Designing a minibinder against a DUF2262 domain-containing protein

The surface this binder covers is a stretch of beta strands bearing aromatic, aliphatic and polar side chains, bordered by loops with glycines and acidic residues. It belongs to a DUF2262 domain-containing protein from Negativicoccus succinicivorans. Every structure and binding outcome here is a computational prediction, and none comes from an assay.

Target sequence: MNWSYVEPGFITEKVLAGRPVLLTVEPFTEAEADAAQAYADEIWNWLVANRSHIDDIAPAIVSLKNAHWLEVNEEPATVEEILPQLQNVAAVYAQKNEGILIYYDVGDMFAGNSVVIMLSPEFQFRGIQIM

Starting design, a helical minibinder of 93 residues: MPDAKEIAGMSLEELAELLTEYARELRRNADPDNPEDVAFARKLLKFIDDVKARLQAAAESGDATRPERFHLAIKVARVRGRLEKFFEKVEAR

Modelled complex:
Amino acid sequence: MNWSYVEPGFITEKVLAGRPVLLTVEPFTEAEADAAQAYADEIWNWLVANRSHIDDIAPAIVSLKNAHWLEVNEEPATVEEILPQLQNVAAVYAQKNEGILIYYDVGDMFAGNSVVIMLSPEFQFRGIQIM
Amino acid sequence: MPDAKEIAGMSLEELAELLTEYARELRRNADPDNPEDVAFARKLLKFIDDVKARLQAAAESGDATRPERFHLAIKVARVRGRLEKFFEKVEAR
């Protein structure tokens, strides 16, 4: 098992579409490994089942790119350009009862930053942040 | 670039912003045959090592939240990956 305790939670590596994804869940004590695994499985199952739902937020991501993240002489981005980049989940960070952050590796589109989707503990969209 | 002492006094948010700015510089100035670009990349690698030490210190002292540390760690990892690819090109020439 590649499941490691790093206080105050657990870290594992998963694979999605052939790419590694770092999954971190907290808070848990080291003795609560089974509960942490169950929570991680719930998050992972949601992520696998809902990959295409990122498409619904792509227009908002394009708007952020075009409003604040264009370089000099860069043409405005389109949804068609961004959608392939939104397939590359790099990390998921979940705080039990607080919320879930999903980090997308979008290459250089945001100057090397990730697009971060913020979800409620019930997997409801809360917002987008560039980090 | 700030030195290790300055980094120790900066918030993790400030360090993440600096890393974003330096990553932009690296992207624009990534010629493996240009000694100034190579020198910048080496300085950035040093900066990243100092930021990693700052992250370890923050974890031990509890002076930043776990999400703040996680955000910066992800950004460090991405920039380090870009530096590794750049130095592979430098080594190959």

Each step changes the best binder so far, called the incumbent, and is compared with it.

What do R27K in helix 2 and P67E in helix 4 do to the binder's affinity? Nothing meaningful; predicted affinity holds steady. One change keeps a positive charge and the other replaces proline with an acid. Neither design can be placed reliably on the target, so there are no contacts to interpret, and the starting design stays.

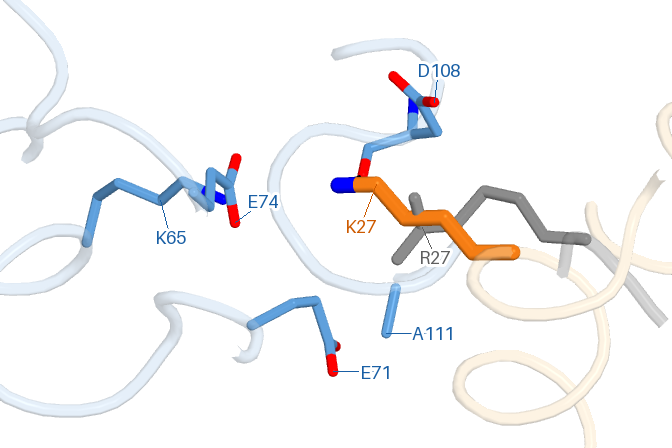
R27K, with the old side chain gray, the new one orange, and target residues including E71, E74 and D108 blue. Each close-up shows one of several predicted models, with close polar atoms joined by dashes; the text counts only contacts that most of the models share.

Is R82L in helix 4 something I'd regret ordering? No, it greatly improves predicted binding and is carried forward. The binder now adopts a credible position on the target, yet L82 makes no consistent contact, so direct contacts don't explain the gain. Removing a long, charged side chain may help the helix settle against this surface.

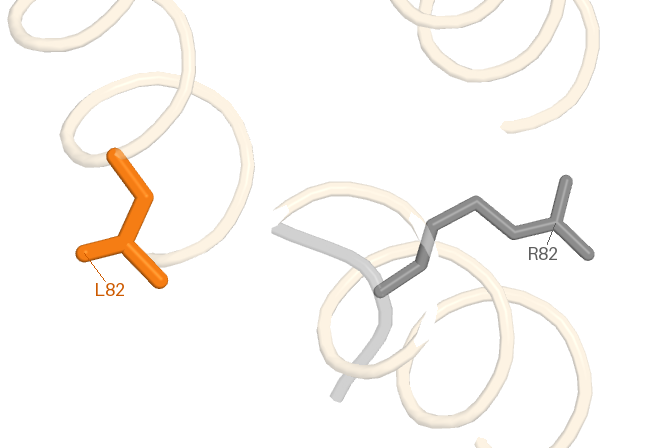
R82L, with the old binder superimposed on the new pose and no target residue near enough to draw.

Does H71W in helix 4 raise, lower or preserve binding? It lowers predicted binding, so histidine stays. Both rings lie against target Y103 and M131, but only histidine hydrogen bonds to Y103. Losing that bond, or accommodating a larger ring, probably costs more than a new contact between binder P67 and target Q95 repays.

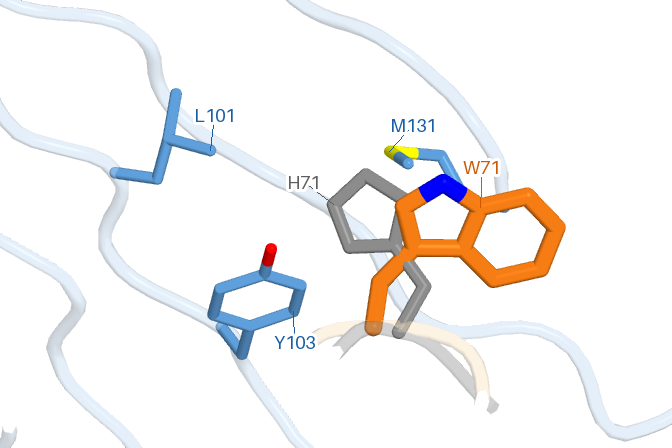
H71W beside target L101, Y103 and M131.

Is R54W in helix 3 expected to increase affinity? No; little difference is expected, and the incumbent stands. Arginine only grazes target N113 and M131, and tryptophan finds no lasting partner, suggesting a peripheral position. Binder K5 gains a hydrogen bond to target S4, and binder K43 a salt bridge to target E71, without evident benefit.

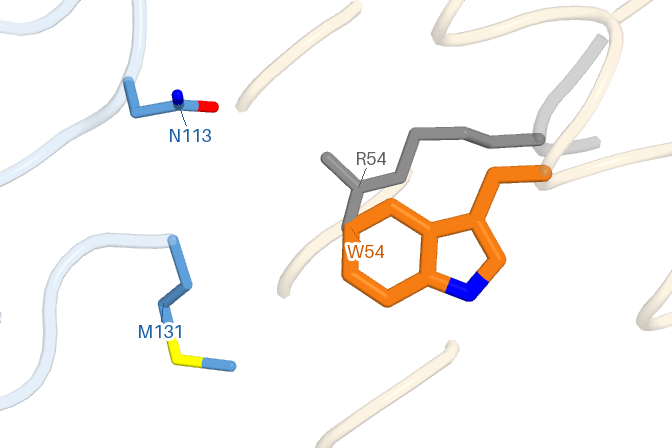
R54W with target N113 and M131.

What do G9F in helix 1 and F70M in helix 4 do to affinity? They lower it in the model and are dropped. F9 rests on target S4, V6 and I11, where glycine hardly reaches. However, F70 spans target L22, T24, A91, Y93 and Y103, and methionine keeps only T24. A broad ring probably fills that patch better than a flexible chain, though neither change is tested alone.

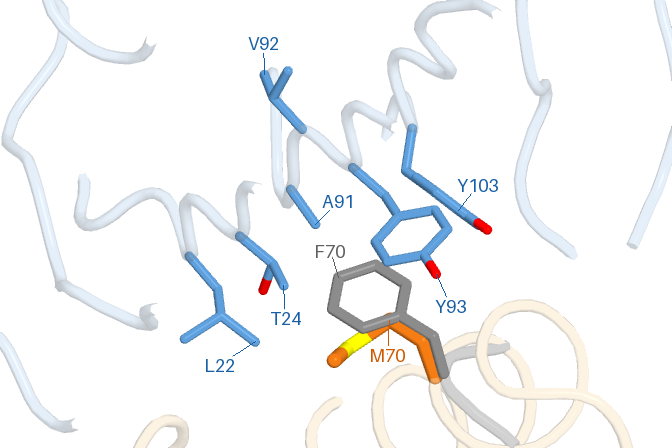
F70M among target L22, T24, A91, Y93 and Y103.

Would I regret ordering F70K with R78Q, both in helix 4? Probably; predicted binding gets much worse, and the incumbent stays. The variant has no reliable placement. Lysine brings a charge to the largely nonpolar site of F70, while glutamine replaces an arginine that forms a salt bridge with target D105 and a hydrogen bond to the target's G107 backbone. Burying charge is a plausible cause, but the effects are not separated.

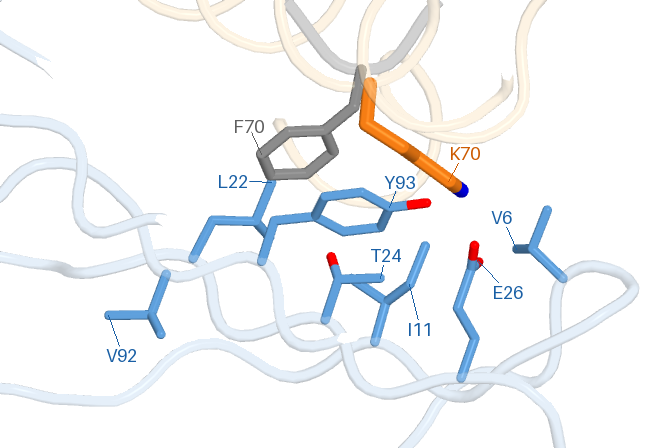
F70K with target residues including I11, L22, T24 and Y93.

Do R66S and P67L in helix 4 raise, lower or preserve binding? They raise predicted binding greatly, and both join the incumbent. Serine keeps arginine's contact with target P8 and trades a salt bridge with target E26 for hydrogen bonds to E26 and Y93. Proline touches target Y93; leucine also reaches target L101 and bonds to Y93 through its backbone. Unlike proline, leucine has a backbone NH to donate. Together, the changes may seat this end of the helix more snugly.

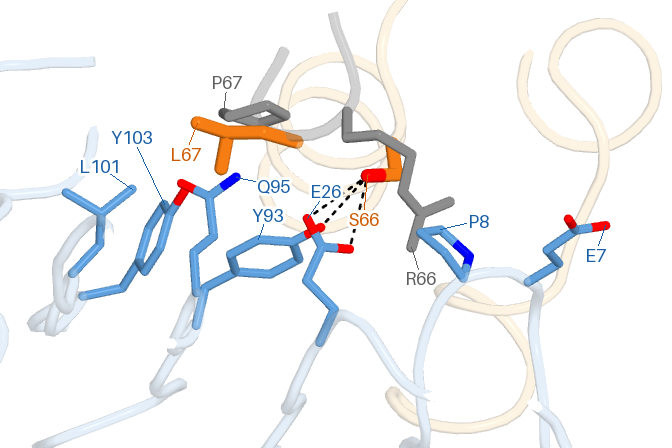
R66S and P67L near target P8, E26, Y93 and L101.

Are K5N in helix 1 and I74M in helix 4 expected to increase affinity? No; a decrease is expected, and neither is kept. K5 hydrogen bonds to target S4 and the N2 backbone while lying along target I11 and L22. The shorter asparagine retains only L22. Methionine, like isoleucine, meets target A91 and Y103, but binder F70 loses target L22 and T24. Either lost reach or disturbed packing could be responsible.

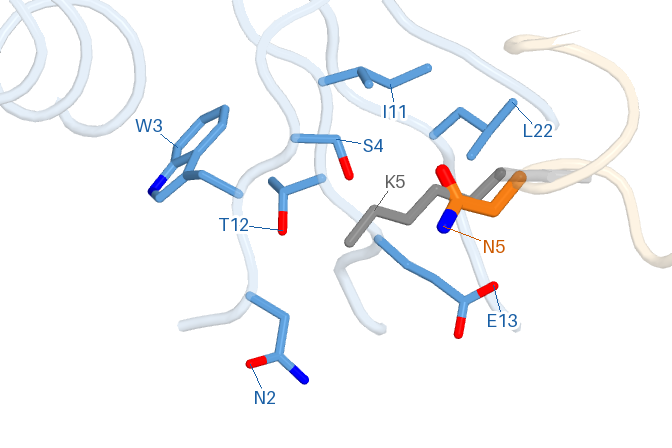
K5N with target N2, S4, I11 and L22.

What do K75Y and R78T in helix 4 do to affinity? They lower computed affinity, so the incumbent remains. Tyrosine preserves lysine's hydrogen bond to target N113 and adds contact with target M131. Threonine merely touches target G112, giving up arginine's salt bridge to target D105 and bonds to the G107 and G112 backbones. Leaving position 78 without polar partners may be the cost, although tyrosine could contribute.

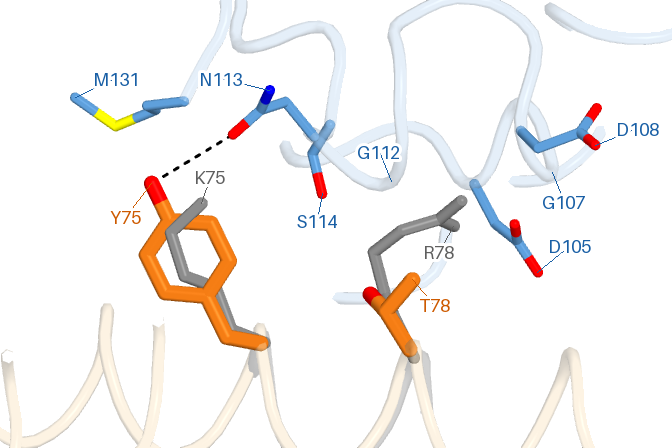
R78T and K75Y with target D105, G107, G112, N113 and M131.

Is F70M with K75F, both in helix 4, an order I'd regret? Probably; modelled binding falls sharply, and the pair is discarded. Methionine touches only target I11 and Y93, abandoning most of the patch under F70. F75 leans on target M131 but cannot make lysine's hydrogen bond to target N113. Both losses plausibly matter.

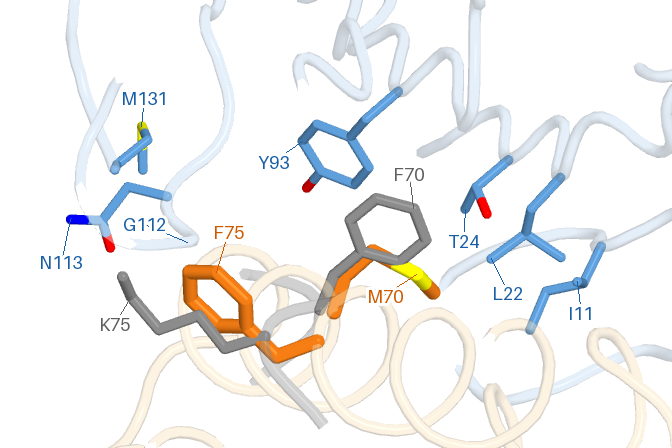
F70M and K75F with target I11, Y93, N113 and M131.

Do R78N and F86L in helix 4 raise, lower or preserve binding? They raise predicted binding, and both are carried forward. Asparagine gives up the salt bridge to target D105 and the bond to G107, but keeps a hydrogen bond to the target's G112 backbone and adds one to S114. Binder L82 also gains contact with target D108. A compact amide may suit this loop better than a long cation. Neither residue at 86 contacts the target consistently, though an indirect contribution is possible.

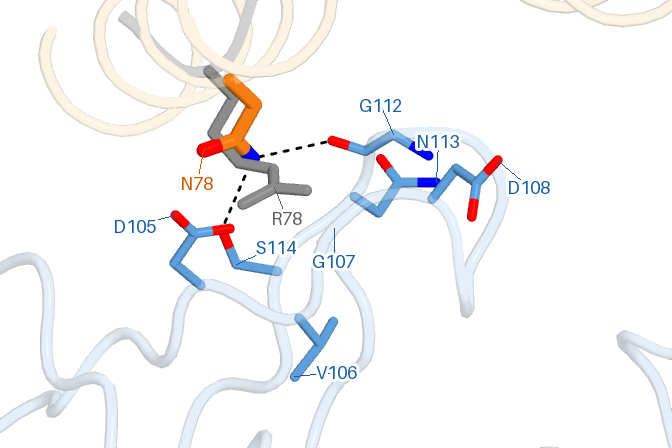
R78N beside target D105, G107, G112 and S114.

Is K43S in helix 3 expected to increase affinity? No; it is expected to stay about level, and lysine is retained. K43 forms a salt bridge with target E71, which serine scarcely reaches. The pairing seems to add little, as is common when water competes for charged groups.

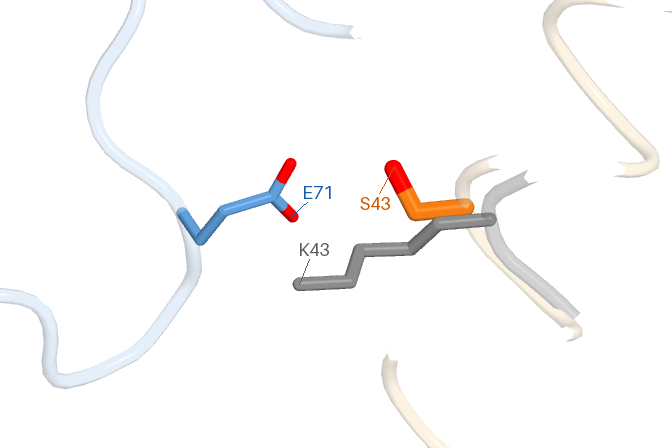
K43S with target E71.

What do A8Q in helix 1 and L82F in helix 4 do to affinity? They lower it in the prediction and are set aside. Glutamine presses on target I11 and L22, which alanine only brushes. Phenylalanine keeps leucine's contacts with target G107 and D108 and adds G112, while binder K43 loses its packing against target E71. These contacts don't readily explain the decline; the larger side chains may crowd the interface.

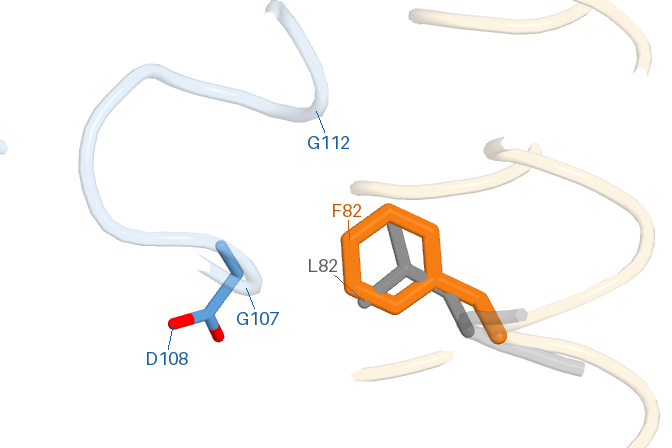
L82F against target G107, D108 and G112.

Would I regret ordering K5D in helix 1 with L82V in helix 4? Probably; predicted binding is far worse, so the incumbent holds. Aspartate still touches target L22 but loses lysine's hydrogen bonds to target N2 and S4, and it may be repelled by nearby target E13. Valine meets target G107 and D108 as leucine does, but is shorter and less suited to a helix, so it may share the blame.

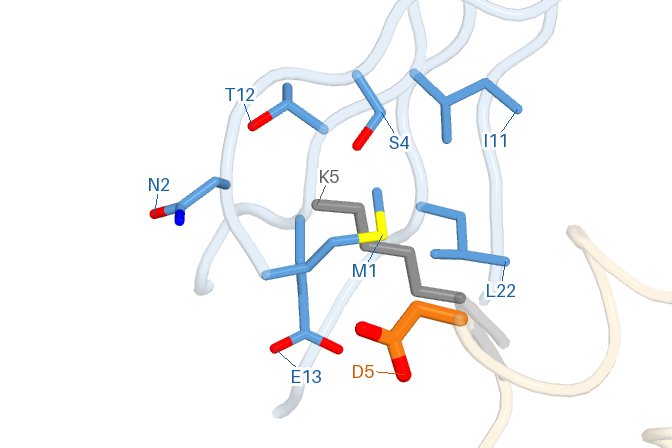
K5D near target N2, S4, E13 and L22.

Do K5R in helix 1 and I74Y in helix 4 raise, lower or preserve binding? They lower modelled binding and are not adopted. Arginine preserves lysine's bonds to target N2 and S4 and its contact with L22. Tyrosine keeps isoleucine's contact with target Y103 and also reaches target A90, A91 and S114. No lost contact explains the result; perhaps a bulky, polar-tipped ring fits poorly here.

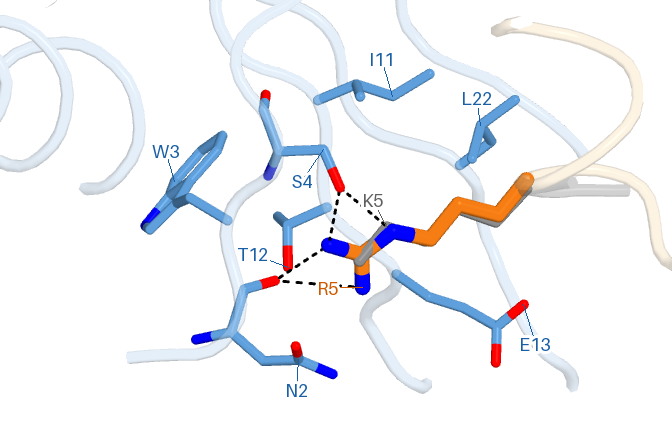
K5R near target N2, S4 and L22.

Are F40L in helix 3 and L67I in helix 4 expected to increase affinity? No; no real shift is expected, and the incumbent is unchanged. Isoleucine covers target Y93 and L101 as leucine does. L40 rests against target D108, which phenylalanine only skims, and binder K43 gains a salt bridge to D108, but these additions bring no apparent net gain.

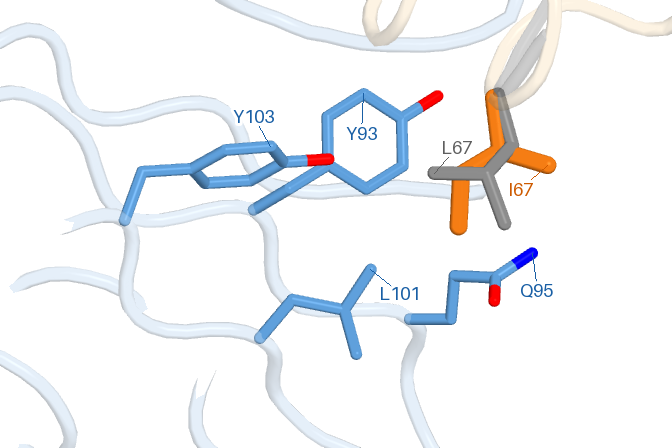
L67I with target Y93, Q95, L101 and Y103.

The best design overall carries R66S, P67L, R78N, L82 from R82L, and F86L. It is predicted to bind far better than the start, with a confidently modelled interface.

Final sequence: MPDAKEIAGMSLEELAELLTEYARELRRNADPDNPEDVAFARKLLKFIDDVKARLQAAAESGDATSLERFHLAIKVANVRGLLEKLFEKVEAR

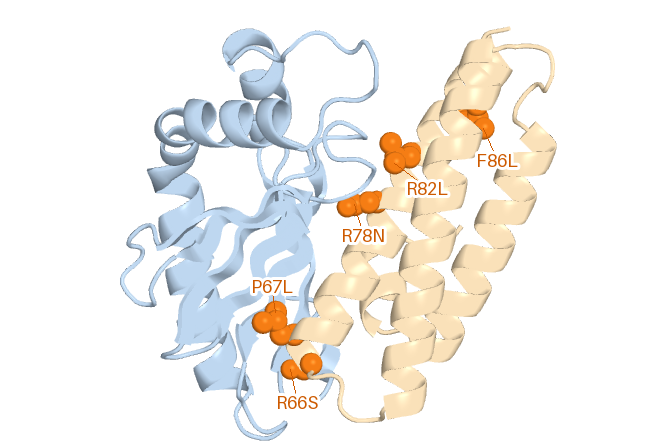
The final complex, with the target pale blue, the binder pale orange, and side chains that differ from the start as orange spheres.

The predictions favor a binder whose helix 4 lays nonpolar side chains across the target's strands: leucine or isoleucine at 67 on target Y93 and L101, phenylalanine at 70 on target A91, Y93 and Y103, and isoleucine at 74 on target Y103. Around these, they favor serine at 66 bonding to target E26 and Y93, histidine at 71 beside target M131, lysine at 75 bonding to target N113, and asparagine at 78 bonding to target G112 and S114. Leucine at 82 covers target G107 and D108, while a long hydrogen bond donor, lysine at 5, reaches target N2 and S4.

The predictions argue against arginine at binder position 82 and tryptophan at 71, each compared in isolation. Less certainly, because the changes come in pairs, they argue against replacing the ring at 70, placing a short or acidic residue at 5, and adding bulky rings at 74, 75 or 82. Changes at binder positions 40, 43 and 54 make little predicted difference, and extra contacts alone are no assurance of a better design.